Engineer: What is the most distinctive residue at this site?

Analyst: A tryptophan on one of the target's helices, which the nanobody surrounds with CDR and framework side chains. The target is a minimal CRISPR polymerase domain-containing protein from Thermogemmatispora. Every structure and outcome here is computed, not measured.

Engineer: Here is the target sequence: MGVIEHRSGYQVERVYGIDGDKIGARLEALFIQNDLAEIRRFSQRVTEAMEEIKRLIKCNDGDIVFCSGDSILFLGNFEDEWCRWILQRFAELTGCTASMGVGESPQEAYLGLKLAKAVGGGALIYYRQWETCP

And the starting nanobody, numbered sequentially along its chain: QVQLVESGGGLVQAGGSLRLSCAASGSTFIPTVMGWYRQAPGKQRDFLAVINYRGGAAYADSVKGRFTISRDNAKNTAYLQMNSLKVEDTAVYYCAALFRGLPDQLYWGQGTQVTVSS

Predicted complex (target, then binder):
Amino acid sequence: MGVIEHRSGYQVERVYGIDGDKIGARLEALFIQNDLAEIRRFSQRVTEAMEEIKRLIKCNDGDIVFCSGDSILFLGNFEDEWCRWILQRFAELTGCTASMGVGESPQEAYLGLKLAKAVGGGALIYYRQWETCP
Amino acid sequence: QVQLVESGGGLVQAGGSLRLSCAASGSTFIPTVMGWYRQAPGKQRDFLAVINYRGGAAYADSVKGRFTISRDNAKNTAYLQMNSLKVEDTAVYYCAALFRGLPDQLYWGQGTQVTVSS
Repeated sequence: MGVIEHRSGYQVERVYGIDGDKIGARLEALFIQNDLAEIRRFSQRVTEAMEEIKRLIKCNDGDIVFCSGDSILFLGNFEDEWCRWILQRFAELTGCTASMGVGESPQEAYLGLKLAKAVGGGALIYYRQWETCP
Repeated sequence: QVQLVESGGGLVQAGGSLRLSCAASGSTFIPTVMGWYRQAPGKQRDFLAVINYRGGAAYADSVKGRFTISRDNAKNTAYLQMNSLKVEDTAVYYCAALFRGLPDQLYWGQGTQVTVSS
């Protein structure tokens, strides 16, 4: 067992940022269409998606740091396939894609998320700063 | 073409057990993550459990301790052992999977009915 019993010391805990793609734009379009019923249905679908995603994160021992609207920041060690499962469920429930940024710090996760958005959304980006001393 | 086929559903008395199976058929691609959801009438599809290729599993709190997910990679099949069943477990149970080498999307089975009688 030895060194493996110090998993937290050997497993690099990662920081994950999730954000829905164009959720605000979708909602804005519904306001312009003056469609209260669809505004309510879309808002409910986003809420339900976020609740399932929080459960999926917690079930794999993830630590949710922040959850607001369509955004989540969490800590843990998630395999690529778990992250993709999460993103696919968001898309199925809302009809909008989501993006995820991953790093070893909140800054790296945020930058990965920004890059995922810049390449068109619906992406999972692992980001690592290569330069640490200016 | 990939298909997921659930089996093992049926009628069972409260306190009883059932074992569901989900076989990936018609495919040379290997399911990487497999999972189970359920949907009661008028409700959203609820997450129950997922299992990765190496057997690592995660469970929803509502079924932890009563349900066990497992897989047989030689048969590309996932199982859900359901013990101590309650009337509120009555639902259609759905299998889902991700596949290596196929488009990055979830593939769903057609579902199998589980009815728990009091």

Where does the binder sit?

Analyst: Mostly on helices. That tryptophan, W85, meets the binder's V33, Y37, V50, A96, L98 and L106. Around it, the target offers hydrophobic L56, C59 and W82, and many charged side chains.

Engineer: The first trial is Y59F in the binder's CDR2, where the tyrosine only grazes target C59. What happens?

Analyst: Predicted affinity falls. Phenylalanine grazes C59 too, so the contacts don't explain the cost of losing the hydroxyl.

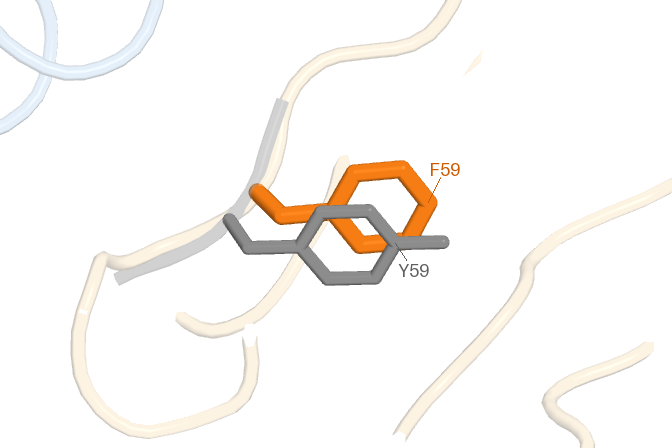
The Y59F swap, with the old side chain gray and the new one orange; target residues, blue in these close-ups, are too distant to appear. The close-ups each come from a single predicted structure, whose polar contacts are dashed; the discussion ignores those that don't recur across predictions.

Engineer: What about L106F in CDR3? The leucine lies against target W85, Q88, R89 and E92.

Analyst: It comes out far behind in the prediction, with no reliable pose. A rigid aromatic ring may be too bulky for that stretch of helix.

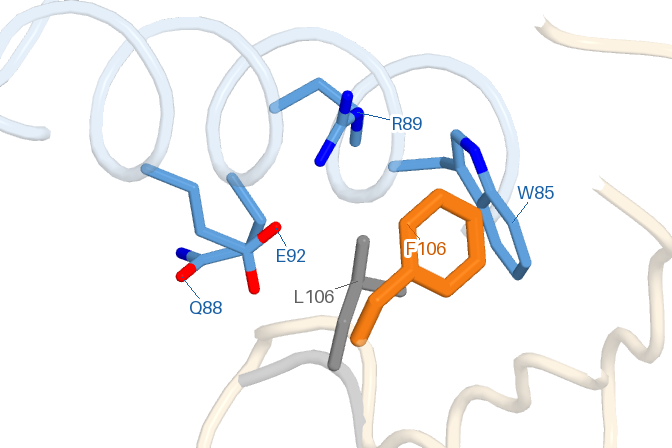
L106F laid onto the parent pose, beside target W85, Q88, R89 and E92.

Engineer: Binder D104, in CDR3, forms a salt bridge with target R84 and a backbone hydrogen bond with Q88. How does D104G fare?

Analyst: Predicted affinity decreases sharply, and the complex cannot be placed with confidence. Glycine removes the charge and may also loosen the loop.

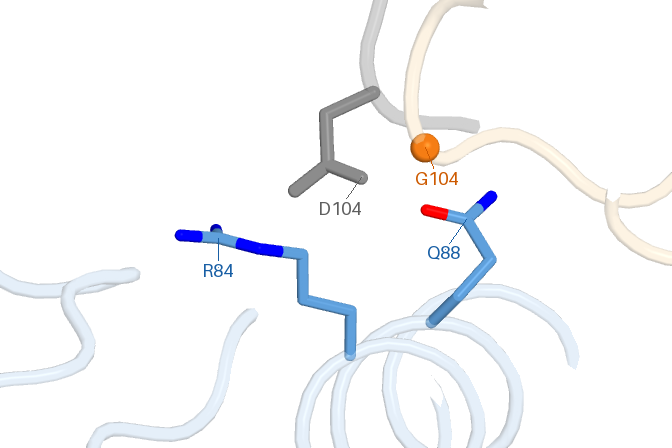
D104G with target R84 and Q88.

Engineer: And L106M, replacing the leucine that touches target W85, Q88, R89 and E92?

Analyst: Predicted affinity is about unchanged. Flexible methionine reaches the same residues, while binder D104 loses its backbone hydrogen bond with Q88. The starting design remains the parent sequence.

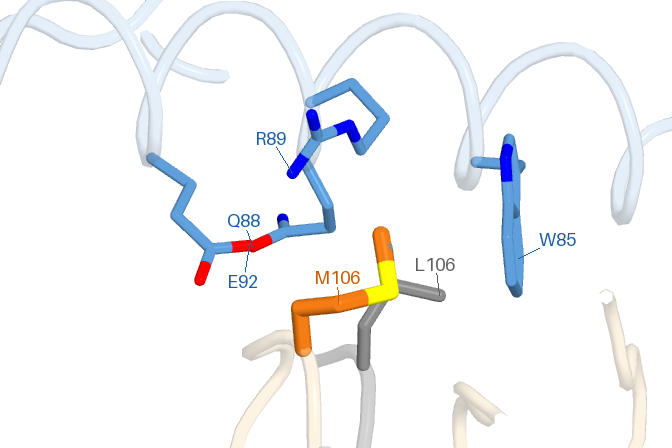
L106M with target W85, Q88, R89 and E92.

Engineer: Now L106M comes with V33I and N52S. The binder's V33, in CDR1, rests on target E81 and W85, and its N52, in CDR2, hydrogen-bonds to E79.

Analyst: Predicted affinity rises greatly, and all three swaps enter the parent sequence. I33 keeps valine's contacts, reaches target W82 and adds a backbone hydrogen bond with E81, as does binder Y53. S52 still bonds to E79, M106 keeps its neighbours, and D104 trades its backbone bond with Q88 for packing. A closer fit around E81 and W82 may help, but no single swap can take the credit.

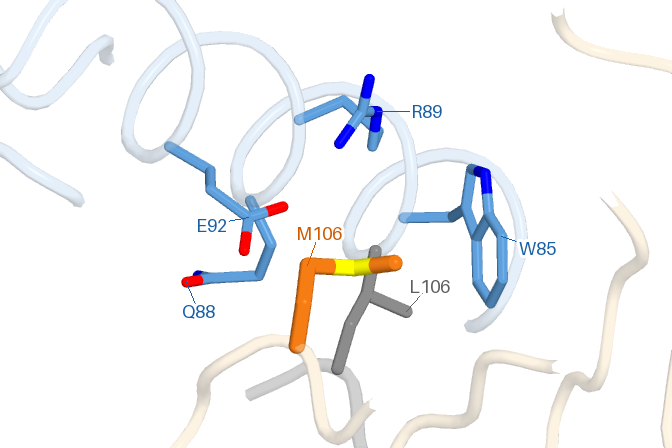
L106M from the combined trial, with target W85, Q88, R89 and E92.

Engineer: Binder A97, in CDR3, only brushes target W85. What does A97Y do?

Analyst: It is predicted to impair binding severely, and no dependable pose emerges. Tyrosine may crowd the base of the loop.

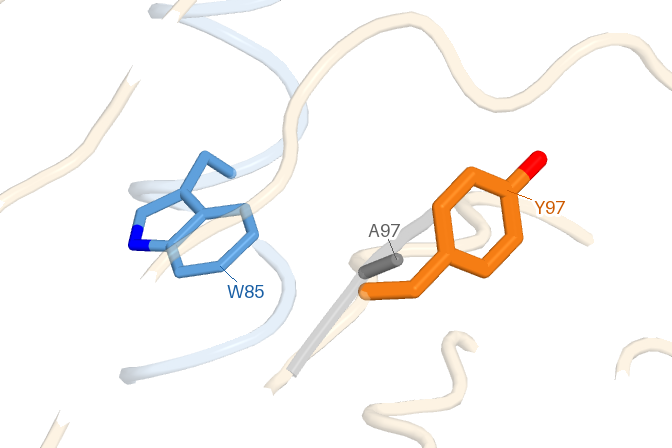
A97Y overlaid on the parent pose, near target W85.

Engineer: Suppose M106L restores the leucine, where methionine now contacts target W85, Q88, R89 and E92?

Analyst: Predicted affinity falls steeply, leaving the pose uncertain. Although the two residues were interchangeable in the starting design, methionine matters alongside I33 and S52. Perhaps its unbranched chain adapts to a subtly altered fit.

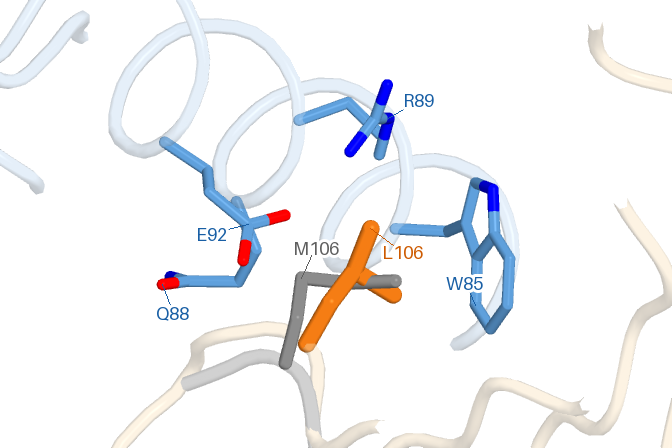
M106L placed on the parent pose, with target W85, Q88, R89 and E92.

Engineer: Next is Q105K in CDR3, where the glutamine hardly meets target Q88.

Analyst: This comes out ahead in the prediction, so K105 joins the parent sequence. Lysine hardly meets Q88 either, though binder A58 gains contact with target N60. Positive charge might suit this glutamate-rich site, but the contacts offer no clear explanation.

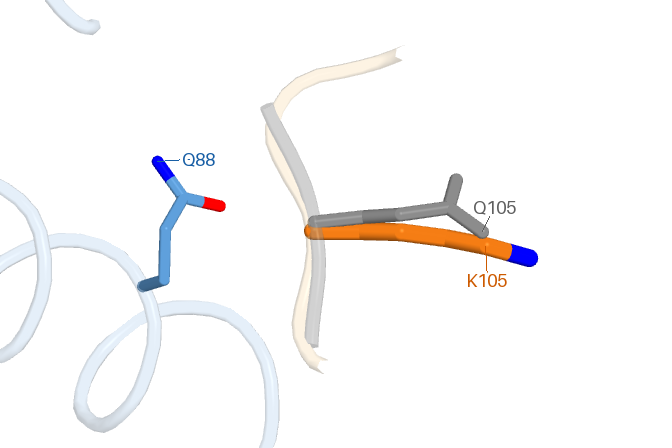
Q105K with target Q88.

Engineer: How about A97L, at the alanine that brushes target W85?

Analyst: There is a large decrease in predicted affinity, without a trustworthy pose. Leucine is smaller than tyrosine, yet apparently still too big.

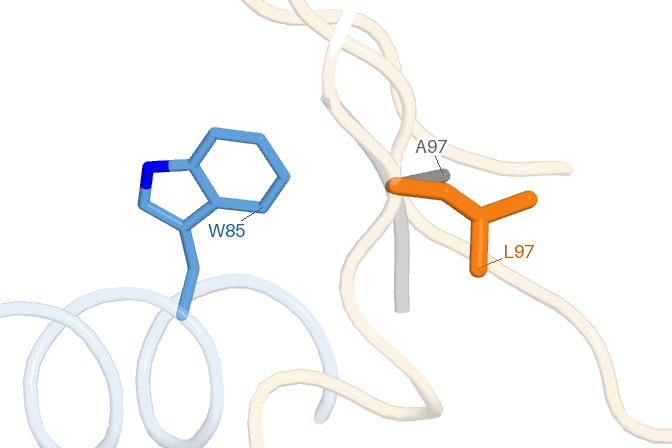
A97L superimposed on the parent pose, near target W85.

Engineer: And A97F, at that same marginal contact with target W85?

Analyst: It too lands far behind in the prediction, its pose unresolved. All three larger residues do badly, which suggests there is little room here.

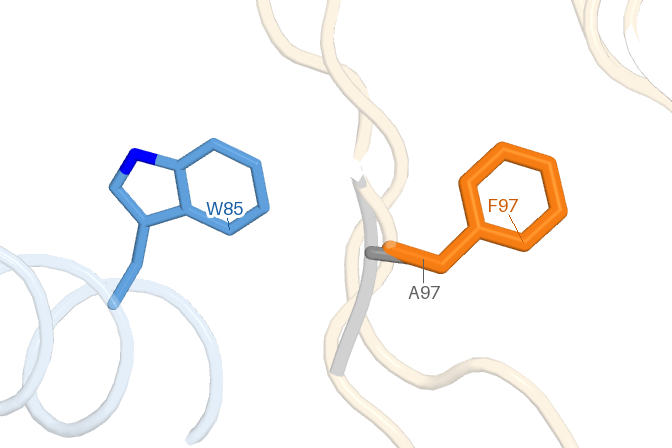
A97F laid onto the parent pose, near target W85.

Engineer: Binder Y53, in CDR2, has a backbone hydrogen bond with target E81. What follows from Y53L?

Analyst: Predicted affinity decreases. The bond survives, but binder T32 loses its contact with E81. The ring may help hold the neighbouring CDR1 in place.

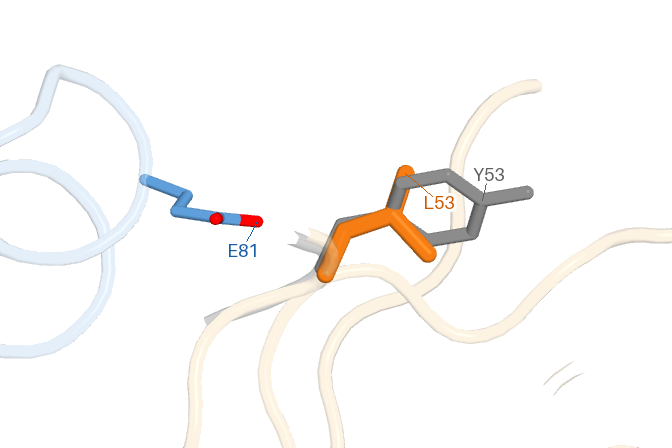
Y53L with target E81.

Engineer: What of S52G, at the binder serine that hydrogen-bonds to target E79?

Analyst: The swap is predicted to impair binding greatly. Glycine loses that bond and only skims E81, while binder Y37 stops packing against target E52. The hydroxyl probably helps anchor CDR2.

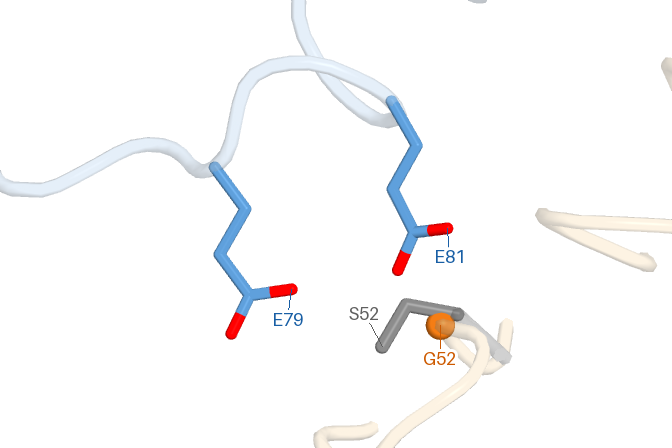
S52G with target E79 and E81.

Engineer: Then G35T, S52R and K105Y together? The binder's G35, in CDR1, skims target W85, S52 bonds to E79, and K105 grazes Q88.

Analyst: Predicted affinity falls a long way, and the nanobody adopts a different pose. T35 presses against W85, and Y105 has no steady contact. R52 forms a salt bridge with E79, hydrogen-bonds to the backbone of target N77 and touches N60, F78 and W82. Those new contacts may come at the expense of the overall fit, though the swaps can't be judged separately.

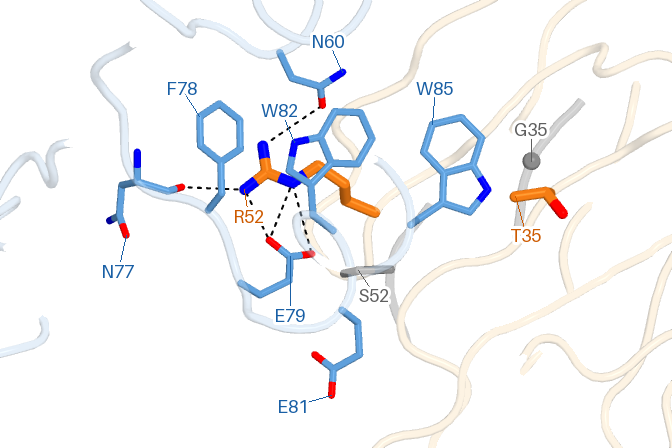
S52R and G35T with target N60, N77, F78, E79, E81, W82 and W85.

Engineer: Another trial combines Y53H, A97L and L98M. Binder Y53 has its backbone bond with target E81, A97 brushes W85, and L98, in CDR3, lies against R84, W85 and Q88.

Analyst: The combination comes out far behind in the prediction, with no credible pose. A97L does that alone, so this says little about the other two.

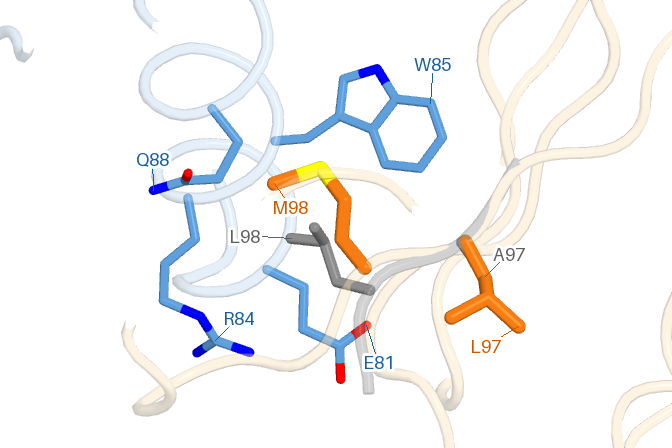
L98M and A97L overlaid on the parent pose, with target E81, R84, W85 and Q88.

Engineer: What about R54K in CDR2, where the arginine only just reaches target E79?

Analyst: Predicted affinity holds about level, and the parent sequence keeps R54. Lysine makes no lasting target contact, so this position seems peripheral.

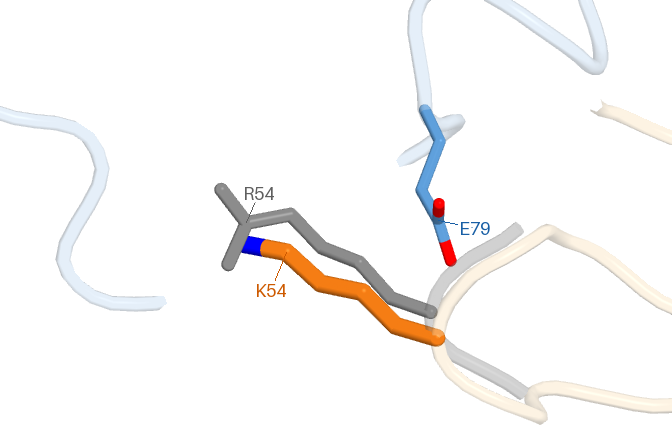
R54K with target E79.

Engineer: And I33K, A97L and L98E together? Binder I33 touches target E81, W82 and W85, A97 brushes W85, and L98 meets R84, W85 and Q88.

Analyst: Predicted affinity decreases heavily, and no pose is convincing. Charges beside the tryptophans could be costly to bury, even with opposite charges nearby, but A97L alone could account for the result.

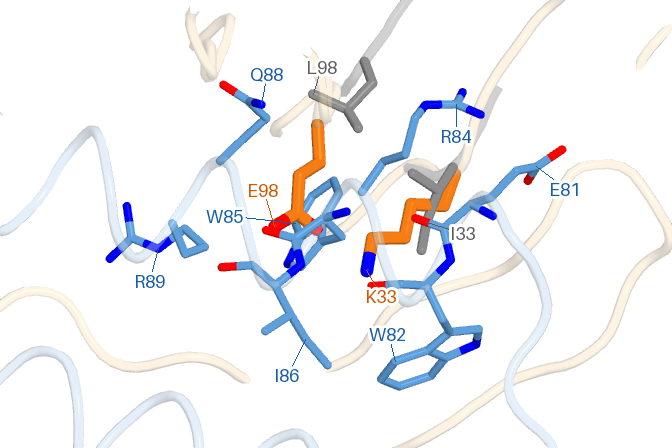
I33K and L98E laid onto the parent pose, with target E81, W82, R84, W85, I86, Q88 and R89.

Engineer: Which design is best overall?

Analyst: The one carrying V33I, N52S, Q105K and L106M. It has a confidently modelled interface and is far ahead of the start in predicted affinity. Its sequence is: QVQLVESGGGLVQAGGSLRLSCAASGSTFIPTIMGWYRQAPGKQRDFLAVISYRGGAAYADSVKGRFTISRDNAKNTAYLQMNSLKVEDTAVYYCAALFRGLPDKMYWGQGTQVTVSS

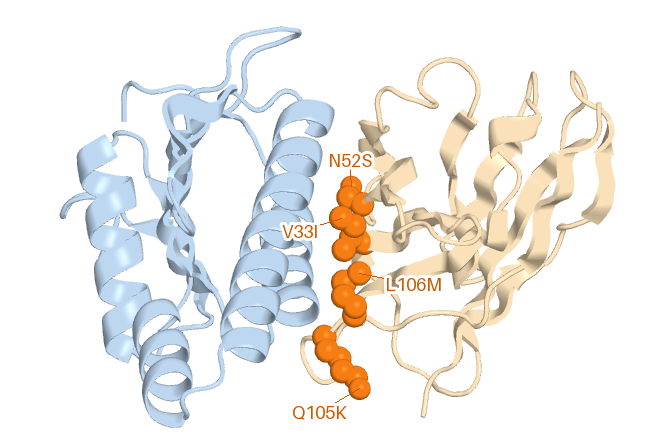
The final complex, with the target pale blue, the binder pale orange and the side chains that differ from the start as orange spheres.

Engineer: So what does this target want from a binder?

Analyst: The predictions favor a hydrophobic cradle around target W85 and W82, made from binder I33, V50, A58, A96, L98 and a flexible M106. The framework takes part too, though no trial varies it: F47 covers target L56 and C59, Y37 hydrogen-bonds to E52, W85 and R89, Q44 to E48, and W108 to E92.

At the rim, they favor a small hydrogen-bonding residue at binder position 52 for target E79, and aspartate at 104, which ends up bonding to Q88. They also prefer tyrosine at 53 and 59 and lysine at 105, for less obvious reasons. The swaps to avoid are bulky residues at 97, glycine at 52 or 104, and phenylalanine at 106, or leucine there once I33 and S52 are present.